The starting design is an antibody Fv with no reliably predicted position on its target, a RelE/ParE family toxin of a type II toxin-antitoxin system from Enterobacterales. All structures and binding effects described here are computed predictions, not laboratory measurements.

Target sequence: MTQILWTGRAVKDLRKLPADDQKAVREKVNAMQLYPDISSLDIKKLTDQDGQYRLRVKSYRVLFVFVNGEPLIVEIQRILRRSSSTY

Starting design: VH: QVQLQQSGPRLVRPSQTLSLTCAISGDSVSSSSSAWSWIRQSPSRGLEWLGRTYYLIRWRDDYAVSVKSRITVNPDTSRNQFTLQLNSVTPEDTALYYCARGEIFYKVPGPPAEYWGQGTLVTVSS VL: QSALTQPASVSGSPGQSITISCTGTSSLFSDDSLVSWYQQHPDKAPKVLLYEDSQRASGVSSRFSGSKSGNTASLTISGLQAEDQADYHCSSHLSSGRTVFGGGTKLTVL

Folding the sequences together gives this model.
Amino acid sequence: MTQILWTGRAVKDLRKLPADDQKAVREKVNAMQLYPDISSLDIKKLTDQDGQYRLRVKSYRVLFVFVNGEPLIVEIQRILRRSSSTY
Amino acid sequence: QVQLQQSGPRLVRPSQTLSLTCAISGDSVSSSSSAWSWIRQSPSRGLEWLGRTYYLIRWRDDYAVSVKSRITVNPDTSRNQFTLQLNSVTPEDTALYYCARGEIFYKVPGPPAEYWGQGTLVTVSS
Amino acid sequence: QSALTQPASVSGSPGQSITISCTGTSSLFSDDSLVSWYQQHPDKAPKVLLYEDSQRASGVSSRFSGSKSGNTASLTISGLQAEDQADYHCSSHLSSGRTVFGGGTKLTVL
Repeated sequence: MTQILWTGRAVKDLRKLPADDQKAVREKVNAMQLYPDISSLDIKKLTDQDGQYRLRVKSYRVLFVFVNGEPLIVEIQRILRRSSSTY
Repeated sequence: QVQLQQSGPRLVRPSQTLSLTCAISGDSVSSSSSAWSWIRQSPSRGLEWLGRTYYLIRWRDDYAVSVKSRITVNPDTSRNQFTLQLNSVTPEDTALYYCARGEIFYKVPGPPAEYWGQGTLVTVSS
Repeated sequence: QSALTQPASVSGSPGQSITISCTGTSSLFSDDSLVSWYQQHPDKAPKVLLYEDSQRASGVSSRFSGSKSGNTASLTISGLQAEDQADYHCSSHLSSGRTVFGGGTKLTVL
């Protein structure tokens, strides 16, 4: 079981989204509390170099890292919109 | 639902330690989403945030620069409360003291001080 | 004095819109800082109105709105009512985990 924490920048990113998208992002992010039982979530590790991961929700990428501890922490860093060139 | 009940002395002499208690009902002081804060109010300074404590893996605290050398905020899980200790008080510490509960801002999206205690007017004088 | 500057008082008539400003340094209004607004009636504890710059707290009327631009945050009250007569406080919640308050603004409804 993990704890979810948000940076101030990630909170501001969330609040810029339309209300339905905010709800969808929060629901998927909250589901990460069930770690390691999160295989239904669209998660990928980004490059080996920084330990950053990406959760995809609708047209958004939620960037996060794991922070070691008891419980394990998932820190939400950014919410980015996918590029229009990749739609 | 969440209620905060304050207690402690209303008169403290200069150079002594000011001690206030905030008892919690409807939540746990060790709740991983909540921060427990002390804020004071005076006519000359308005609202002044003093500090907070919260549980994230371990107990953590943050204190205002102006009081950092004199303040401690302590959780008490067995009594489900948290306390303010402010050392070496002067008449300038005379204020209405509030405890508050909110989300751990920069950790959990949500309001940072949604529930407030009733307030305790503390006078520091000889 | 206060880390954030607010006007000491503002006034308005019922039905008007008023705006209360809250000004700080760039370090107090960085990209990671979050602004809140509180309403305080006499002899009562403050009540959170807005948080995260512009989000209304539960049960707060849509007449209250907030914004932040540059080093200034603003609280706007539209359709002013007698019950809006109170003190209003801004705060900035810093990435260090610290909070700073403005000096407060007394709103009078004439």

Residues are numbered sequentially along each chain, not by an antibody convention. Each variant is built on the best design so far, the incumbent, and compared with it.

## Variant 1

Problem: What happens with heavy-chain S33->N in CDR-H1, heavy-chain P109->V in CDR-H3 and light-chain Q55->K in CDR-L2?

Solution: Computed binding goes down, and the starting design stays. The mutations enlarge a polar side chain, remove a rigid proline and add positive charge, but neither design docks clearly enough to show which matters.

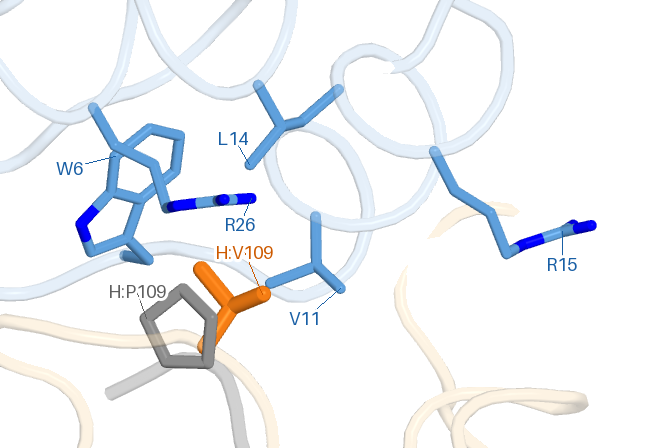
Heavy-chain P109->V, with the old side chain in gray, the new one in orange and target W6, V11, L14, R15 and R26 in blue. Only one of the repeated predictions is pictured each time, with dashes for its possible hydrogen bonds; the text counts only contacts that most of the models share.

## Variant 2

Problem: How does light-chain L34->N in CDR-L1 fare?

Solution: It is predicted to be harmful and is dropped. A polar amide replaces a hydrophobic side chain, though there are no dependable contacts to explain the loss.

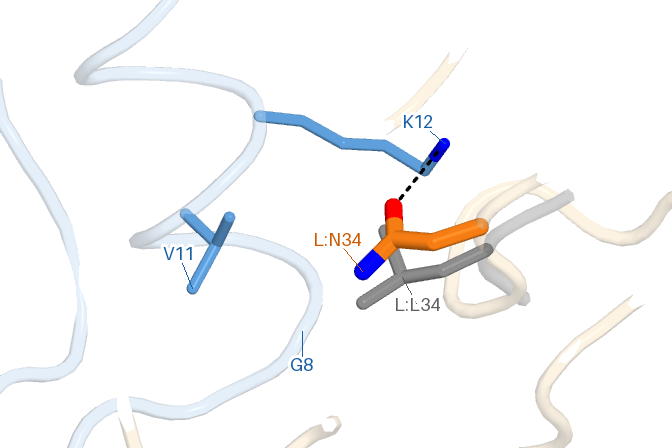
Light-chain L34->N with target G8, V11 and K12.

## Variant 3

Problem: What follows from heavy-chain Y106->V in CDR-H3 with light-chain S33->A in CDR-L1 and D53->W in CDR-L2?

Solution: This variant comes out behind in the prediction. One loop loses an aromatic ring, another loses a hydroxyl and the third trades charge for bulk. Placement remains uncertain, so the cause does too.

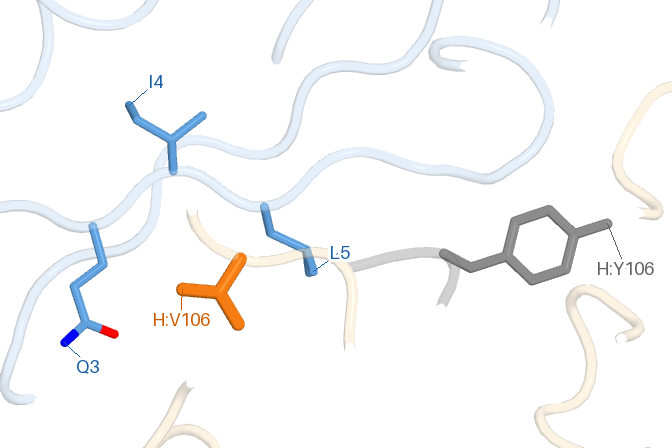
Heavy-chain Y106->V with target Q3, I4 and L5, the old binder overlaid on the new pose.

## Variant 4

Problem: What about heavy-chain I57->G in CDR-H2 and K107->I in CDR-H3, plus light-chain Q55->K?

Solution: The set is expected to reduce affinity. It removes hydrophobic bulk from CDR-H2 and shifts a positive charge between chains, without producing an interpretable interface. The starting design remains the incumbent.

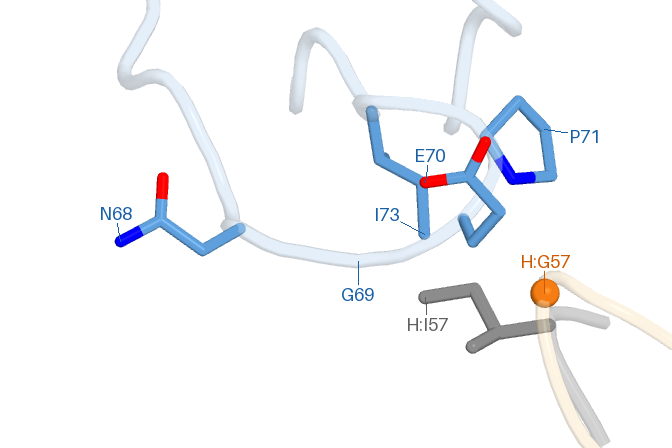
Heavy-chain I57->G with target E70, P71 and I73.

## Variant 5

Problem: What does light-chain S95->R in CDR-L3 do?

Solution: It is expected to enhance affinity and is carried forward. The serine design has no settled placement, whereas the arginine forms a salt bridge with E75 on a target strand. Its length and positive charge probably supply an anchor that serine cannot.

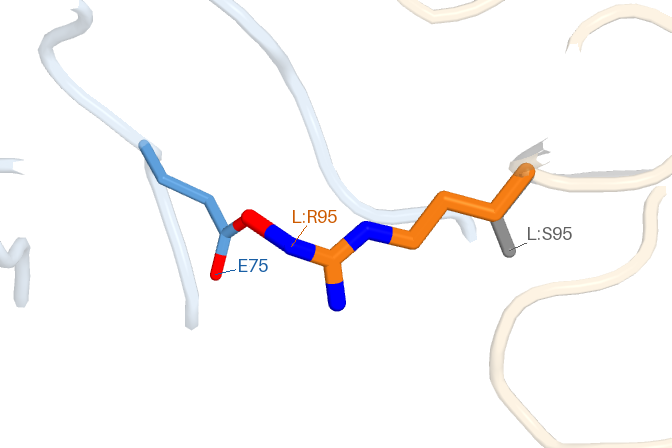
Light-chain S95->R with target E75, the old binder overlaid on the new pose.

## Variant 6

Problem: How do light-chain D32->N in CDR-L1, E52->W in CDR-L2 and R95->K perform together?

Solution: Computed binding falls sharply, and the incumbent stays. Beforehand, light-chain D32 grazes target T7, G8 and R9, light-chain E52 touches target V11 and pairs with R15, and light-chain R95 pairs with target E75. Afterward, the docking is uncertain. Lysine keeps a positive charge, while tryptophan cannot form the salt bridge to R15, making it a plausible but unproven culprit.

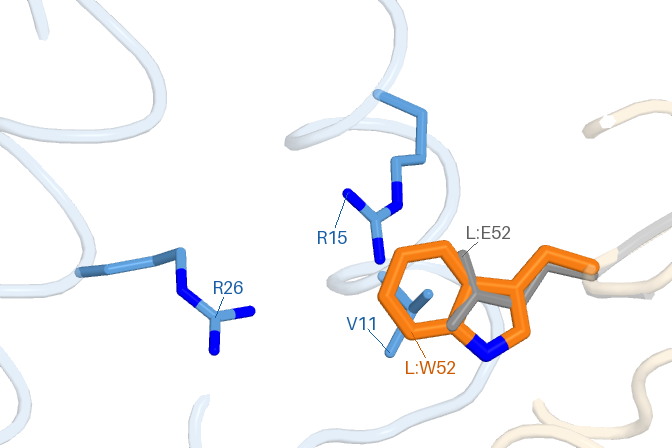
Light-chain E52->W with target V11, R15 and R26, the variant overlaid on the earlier pose.

## Variant 7

Problem: What comes of heavy-chain E103->S, F105->P and P109->F, all in CDR-H3?

Solution: The variant is expected to be a much stronger binder and becomes the incumbent. Heavy-chain P109 rests against target W6, and its replacement also reaches target V11, L14, R15 and R26. An aromatic ring suits these hydrophobic side chains and the nonpolar stems of the arginines.

Elsewhere, heavy-chain R58 gains a hydrogen bond to the target E70 backbone, heavy-chain R60 gains one to target Q3, and light-chain L34 shifts from target G8 to V11. Heavy-chain positions 103 and 105 make no lasting contact before or after, but may shape the loop, so the credit belongs to the set.

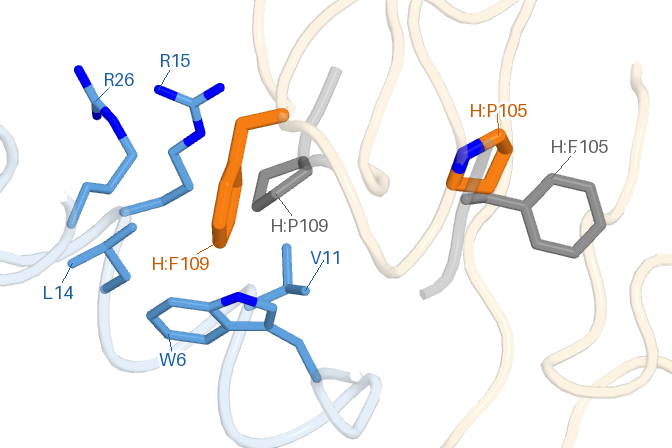
Heavy-chain P109->F and F105->P with target W6, V11, L14, R15 and R26.

## Variant 8

Problem: What is the effect of heavy-chain Y106->M?

Solution: It is predicted to be harmless but brings no clear gain, so tyrosine stays. Both residues form a backbone-to-backbone hydrogen bond with target W6, which may explain the tolerance, while packing moves from target T7 and G8 to W6.

Other changes appear to balance. Heavy-chain R58 and R60 lose their hydrogen bonds, and heavy-chain K107 leaves target L5. In exchange, heavy-chain L56 and I57 meet target L5 and I73 respectively, and the light-chain S33 backbone bonds to target K12.

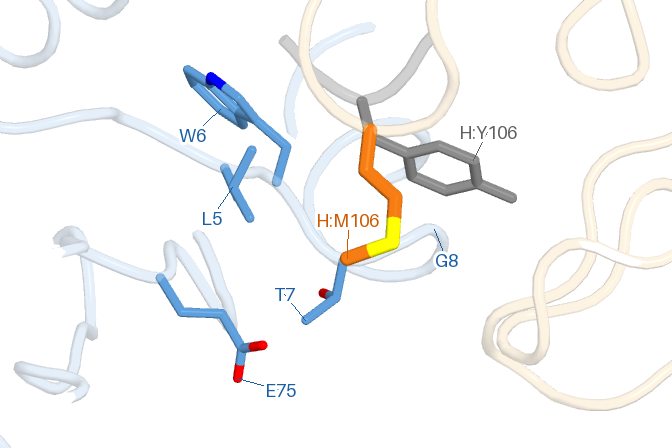
Heavy-chain Y106->M with target L5, W6, T7 and G8.

## Variant 9

Problem: Where does light-chain E52->L leave the design?

Solution: It lands far behind in the prediction and is discarded. Leucine keeps the contact with target V11 but loses the salt bridge to R15, and light-chain L34 also leaves V11. Heavy-chain K107 gains a hydrogen bond to target Q3, while CDR-H2 contacts shift as they do in the neutral variant 8. That comparison points to the missing charge pair as the likely main cost.

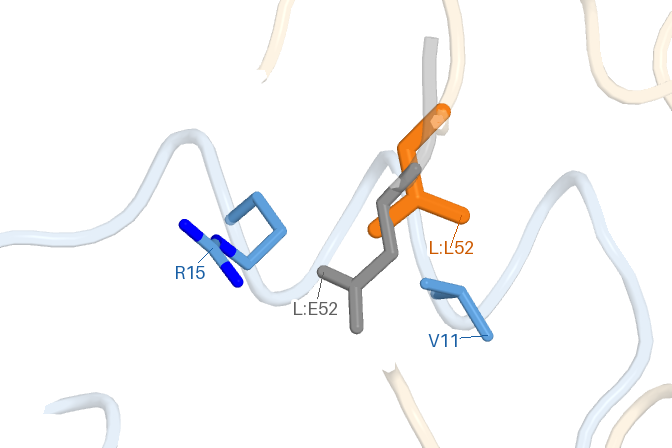
Light-chain E52->L with target V11 and R15.

## Variant 10

Problem: What happens when heavy-chain F109->M joins light-chain D32->H and Q55->Y?

Solution: Predicted affinity drops steeply, leaving the incumbent in place. The mutations replace the ring lying between target W6 and the helical residues, an aspartate hydrogen-bonded to the target G8 backbone, and a glutamine resting against target R15. The variant has no dependable placement, and any of these changes could contribute.

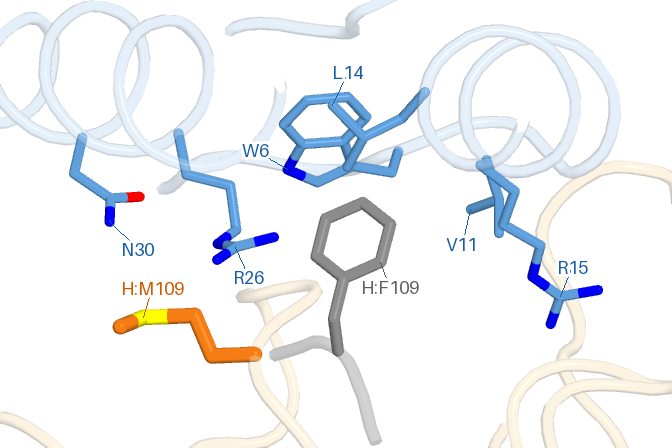
Heavy-chain F109->M with target W6, V11, L14, R15 and R26.

## Variant 11

Problem: How does heavy-chain F109->M fare alongside heavy-chain G110->D and light-chain Q55->D?

Solution: The combination is predicted to be very harmful and is not kept. Heavy-chain G110 and light-chain Q55 border target R15 in the incumbent, the glycine only lightly, so aspartates might seem suitable. Yet the complex loses its defined arrangement. Loss of the ring, reduced backbone freedom or crowded negative charge near light-chain E52 could each be responsible.

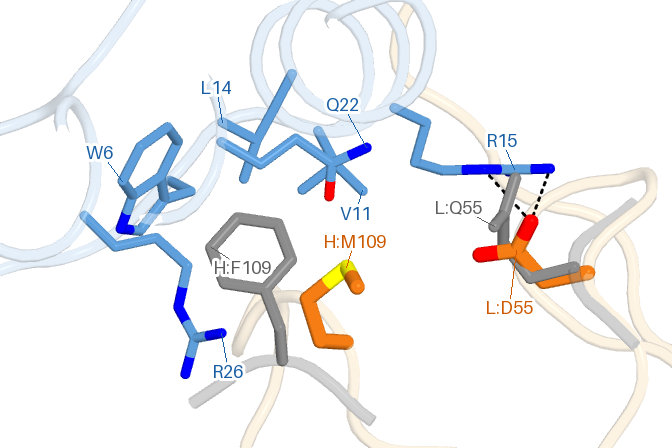
Heavy-chain F109->M and light-chain Q55->D with target W6, V11, R15, Q22 and R26.

## Variant 12

Problem: What results from heavy-chain F109->G with light-chain L34->F and R95->E?

Solution: A much weaker binder is expected, and the incumbent holds. Glycine removes the aromatic contact, and phenylalanine adds bulk where leucine meets target V11. Light-chain R95, which lies against target L5 and T7 and pairs with E75, becomes an acid that could repel that partner. Without a trustworthy docked structure, these explanations remain tentative.

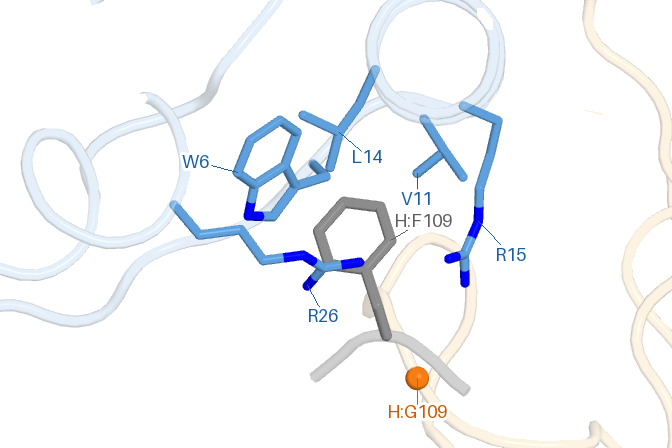
Heavy-chain F109->G with target W6, V11, L14, R15 and R26.

## Variant 13

Problem: What do heavy-chain I57->V in CDR-H2, heavy-chain I104->L in CDR-H3 and light-chain L28->D in CDR-L1 do together?

Solution: Computed binding goes up, and all three mutations are carried forward. Heavy-chain I57 touches target M1 and Q3, whereas the smaller valine sits against P71, a suitably nonpolar partner in a target loop. The other mutated positions have no persistent target contact in either design, and heavy-chain R60 loses its hydrogen bond to target Q3. The contacts do not clearly explain the gain.

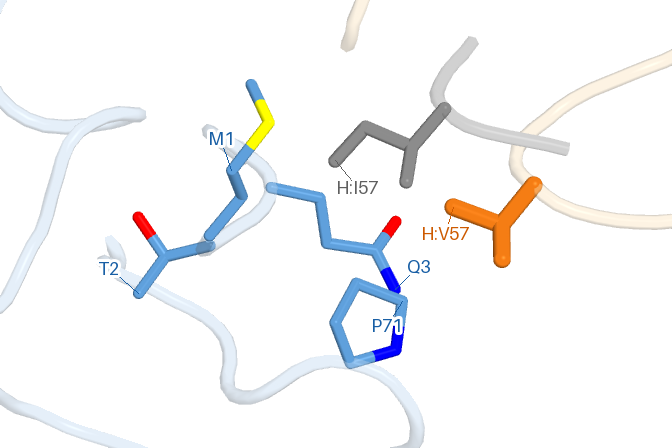
Heavy-chain I57->V with target M1, T2, Q3 and P71.

## Variant 14

Problem: How does the design respond to light-chain L34->T?

Solution: The mutation is expected to reduce affinity greatly, so leucine stays. Leucine lies against target V11, and with the shorter, more polar threonine the binder's position becomes uncertain. Together with the asparagine in variant 2, this suggests a need for hydrophobic reach here.

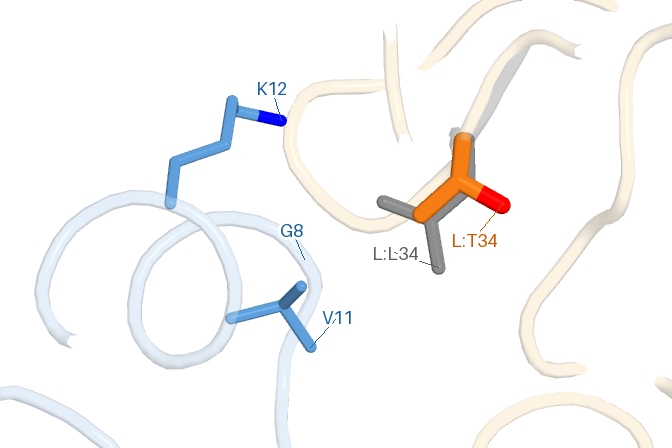
Light-chain L34->T with target G8, V11 and K12, the variant overlaid on the earlier pose.

## Variant 15

Problem: What follows from heavy-chain K107->T and F109->L with light-chain L34->F?

Solution: The variant comes out far behind in the prediction and is set aside. Threonine shortens a side chain that meets target L5, leucine replaces the broad ring beside target W6, and phenylalanine may crowd target V11. No reliable interface remains. Hydrophobicity alone may not substitute for shape, though the mutations cannot be judged separately.

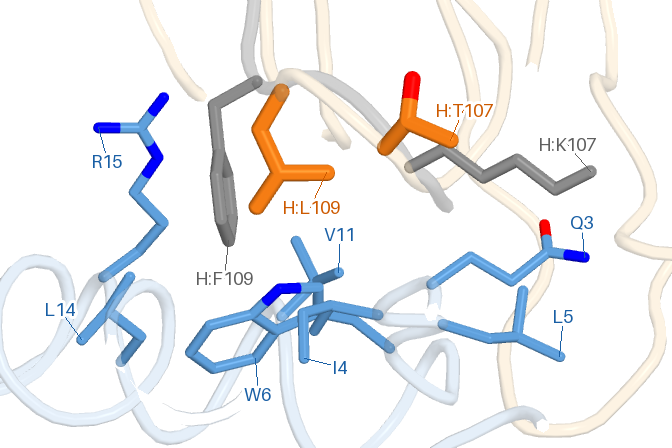
Heavy-chain F109->L and K107->T with target L5, W6, V11, L14 and R15, the variant overlaid on the earlier pose.

## Variant 16

Problem: What does heavy-chain F109->G do on its own?

Solution: Computed binding goes down steeply, and phenylalanine is retained. Glycine loses target W6, V11 and L14 and only brushes R15 and R26, while light-chain R95 comes away from target L5 and T7. Heavy-chain V108 now meets target W6 and light-chain D32 bonds to the target R9 backbone, but these evidently do not compensate. This single mutation supports the ring's role as a major anchor.

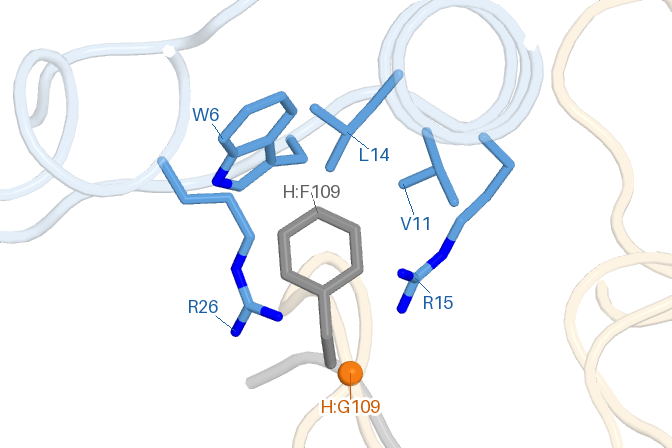
Heavy-chain F109->G with target W6, V11, L14, R15 and R26.

## The final design and what the target favors

The best design is variant 13, predicted to bind far better than the start and with a confidently modelled interface. It carries heavy-chain I57->V, E103->S, I104->L, F105->P and P109->F, plus light-chain L28->D and S95->R.

Final design: VH: QVQLQQSGPRLVRPSQTLSLTCAISGDSVSSSSSAWSWIRQSPSRGLEWLGRTYYLVRWRDDYAVSVKSRITVNPDTSRNQFTLQLNSVTPEDTALYYCARGSLPYKVFGPPAEYWGQGTLVTVSS VL: QSALTQPASVSGSPGQSITISCTGTSSDFSDDSLVSWYQQHPDKAPKVLLYEDSQRASGVSSRFSGSKSGNTASLTISGLQAEDQADYHCSSHLRSGRTVFGGGTKLTVL

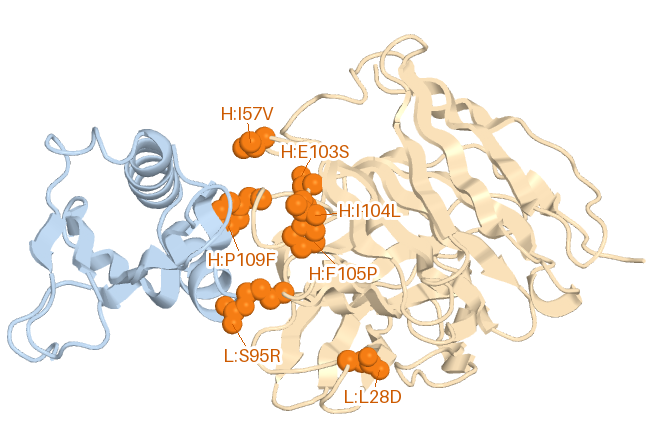
The whole final complex, with the target in pale blue, the binder in pale orange and side chains that differ from the start as orange spheres.

The predictions most clearly favor a broad aromatic side chain at heavy-chain 109 against target W6, V11, L14, R15 and R26, an acid at light-chain 52 to pair with target R15, and leucine at light-chain 34 against target V11. They also favor arginine at light-chain 95. Its salt bridge to target E75 is absent from the final model, where it lies along target L5 and T7, so its length may matter as well as its charge.

Around this core, heavy-chain 106 bonds to target W6 through its backbone and accepts tyrosine or methionine. Heavy-chain L56, V57, R60 and K107 meet target Q3, P71, the E70 backbone and L5 respectively. Light-chain D32 bonds to the target G8 backbone, while light-chain D53 and the D31 backbone engage target K12, despite the like charge of light-chain K68 nearby. The individual value of these last supporting contacts is untested.

The predictions favor keeping hydrophobic fit and charge pairing together. They argue against stripping the ring from heavy-chain 109, replacing the light-chain 52 acid with a hydrophobic residue, or putting a small polar residue at light-chain 34. Extra bulk at light-chain 34 and charge reversal at light-chain 95 also look unfavorable, though that evidence comes only from combined mutations.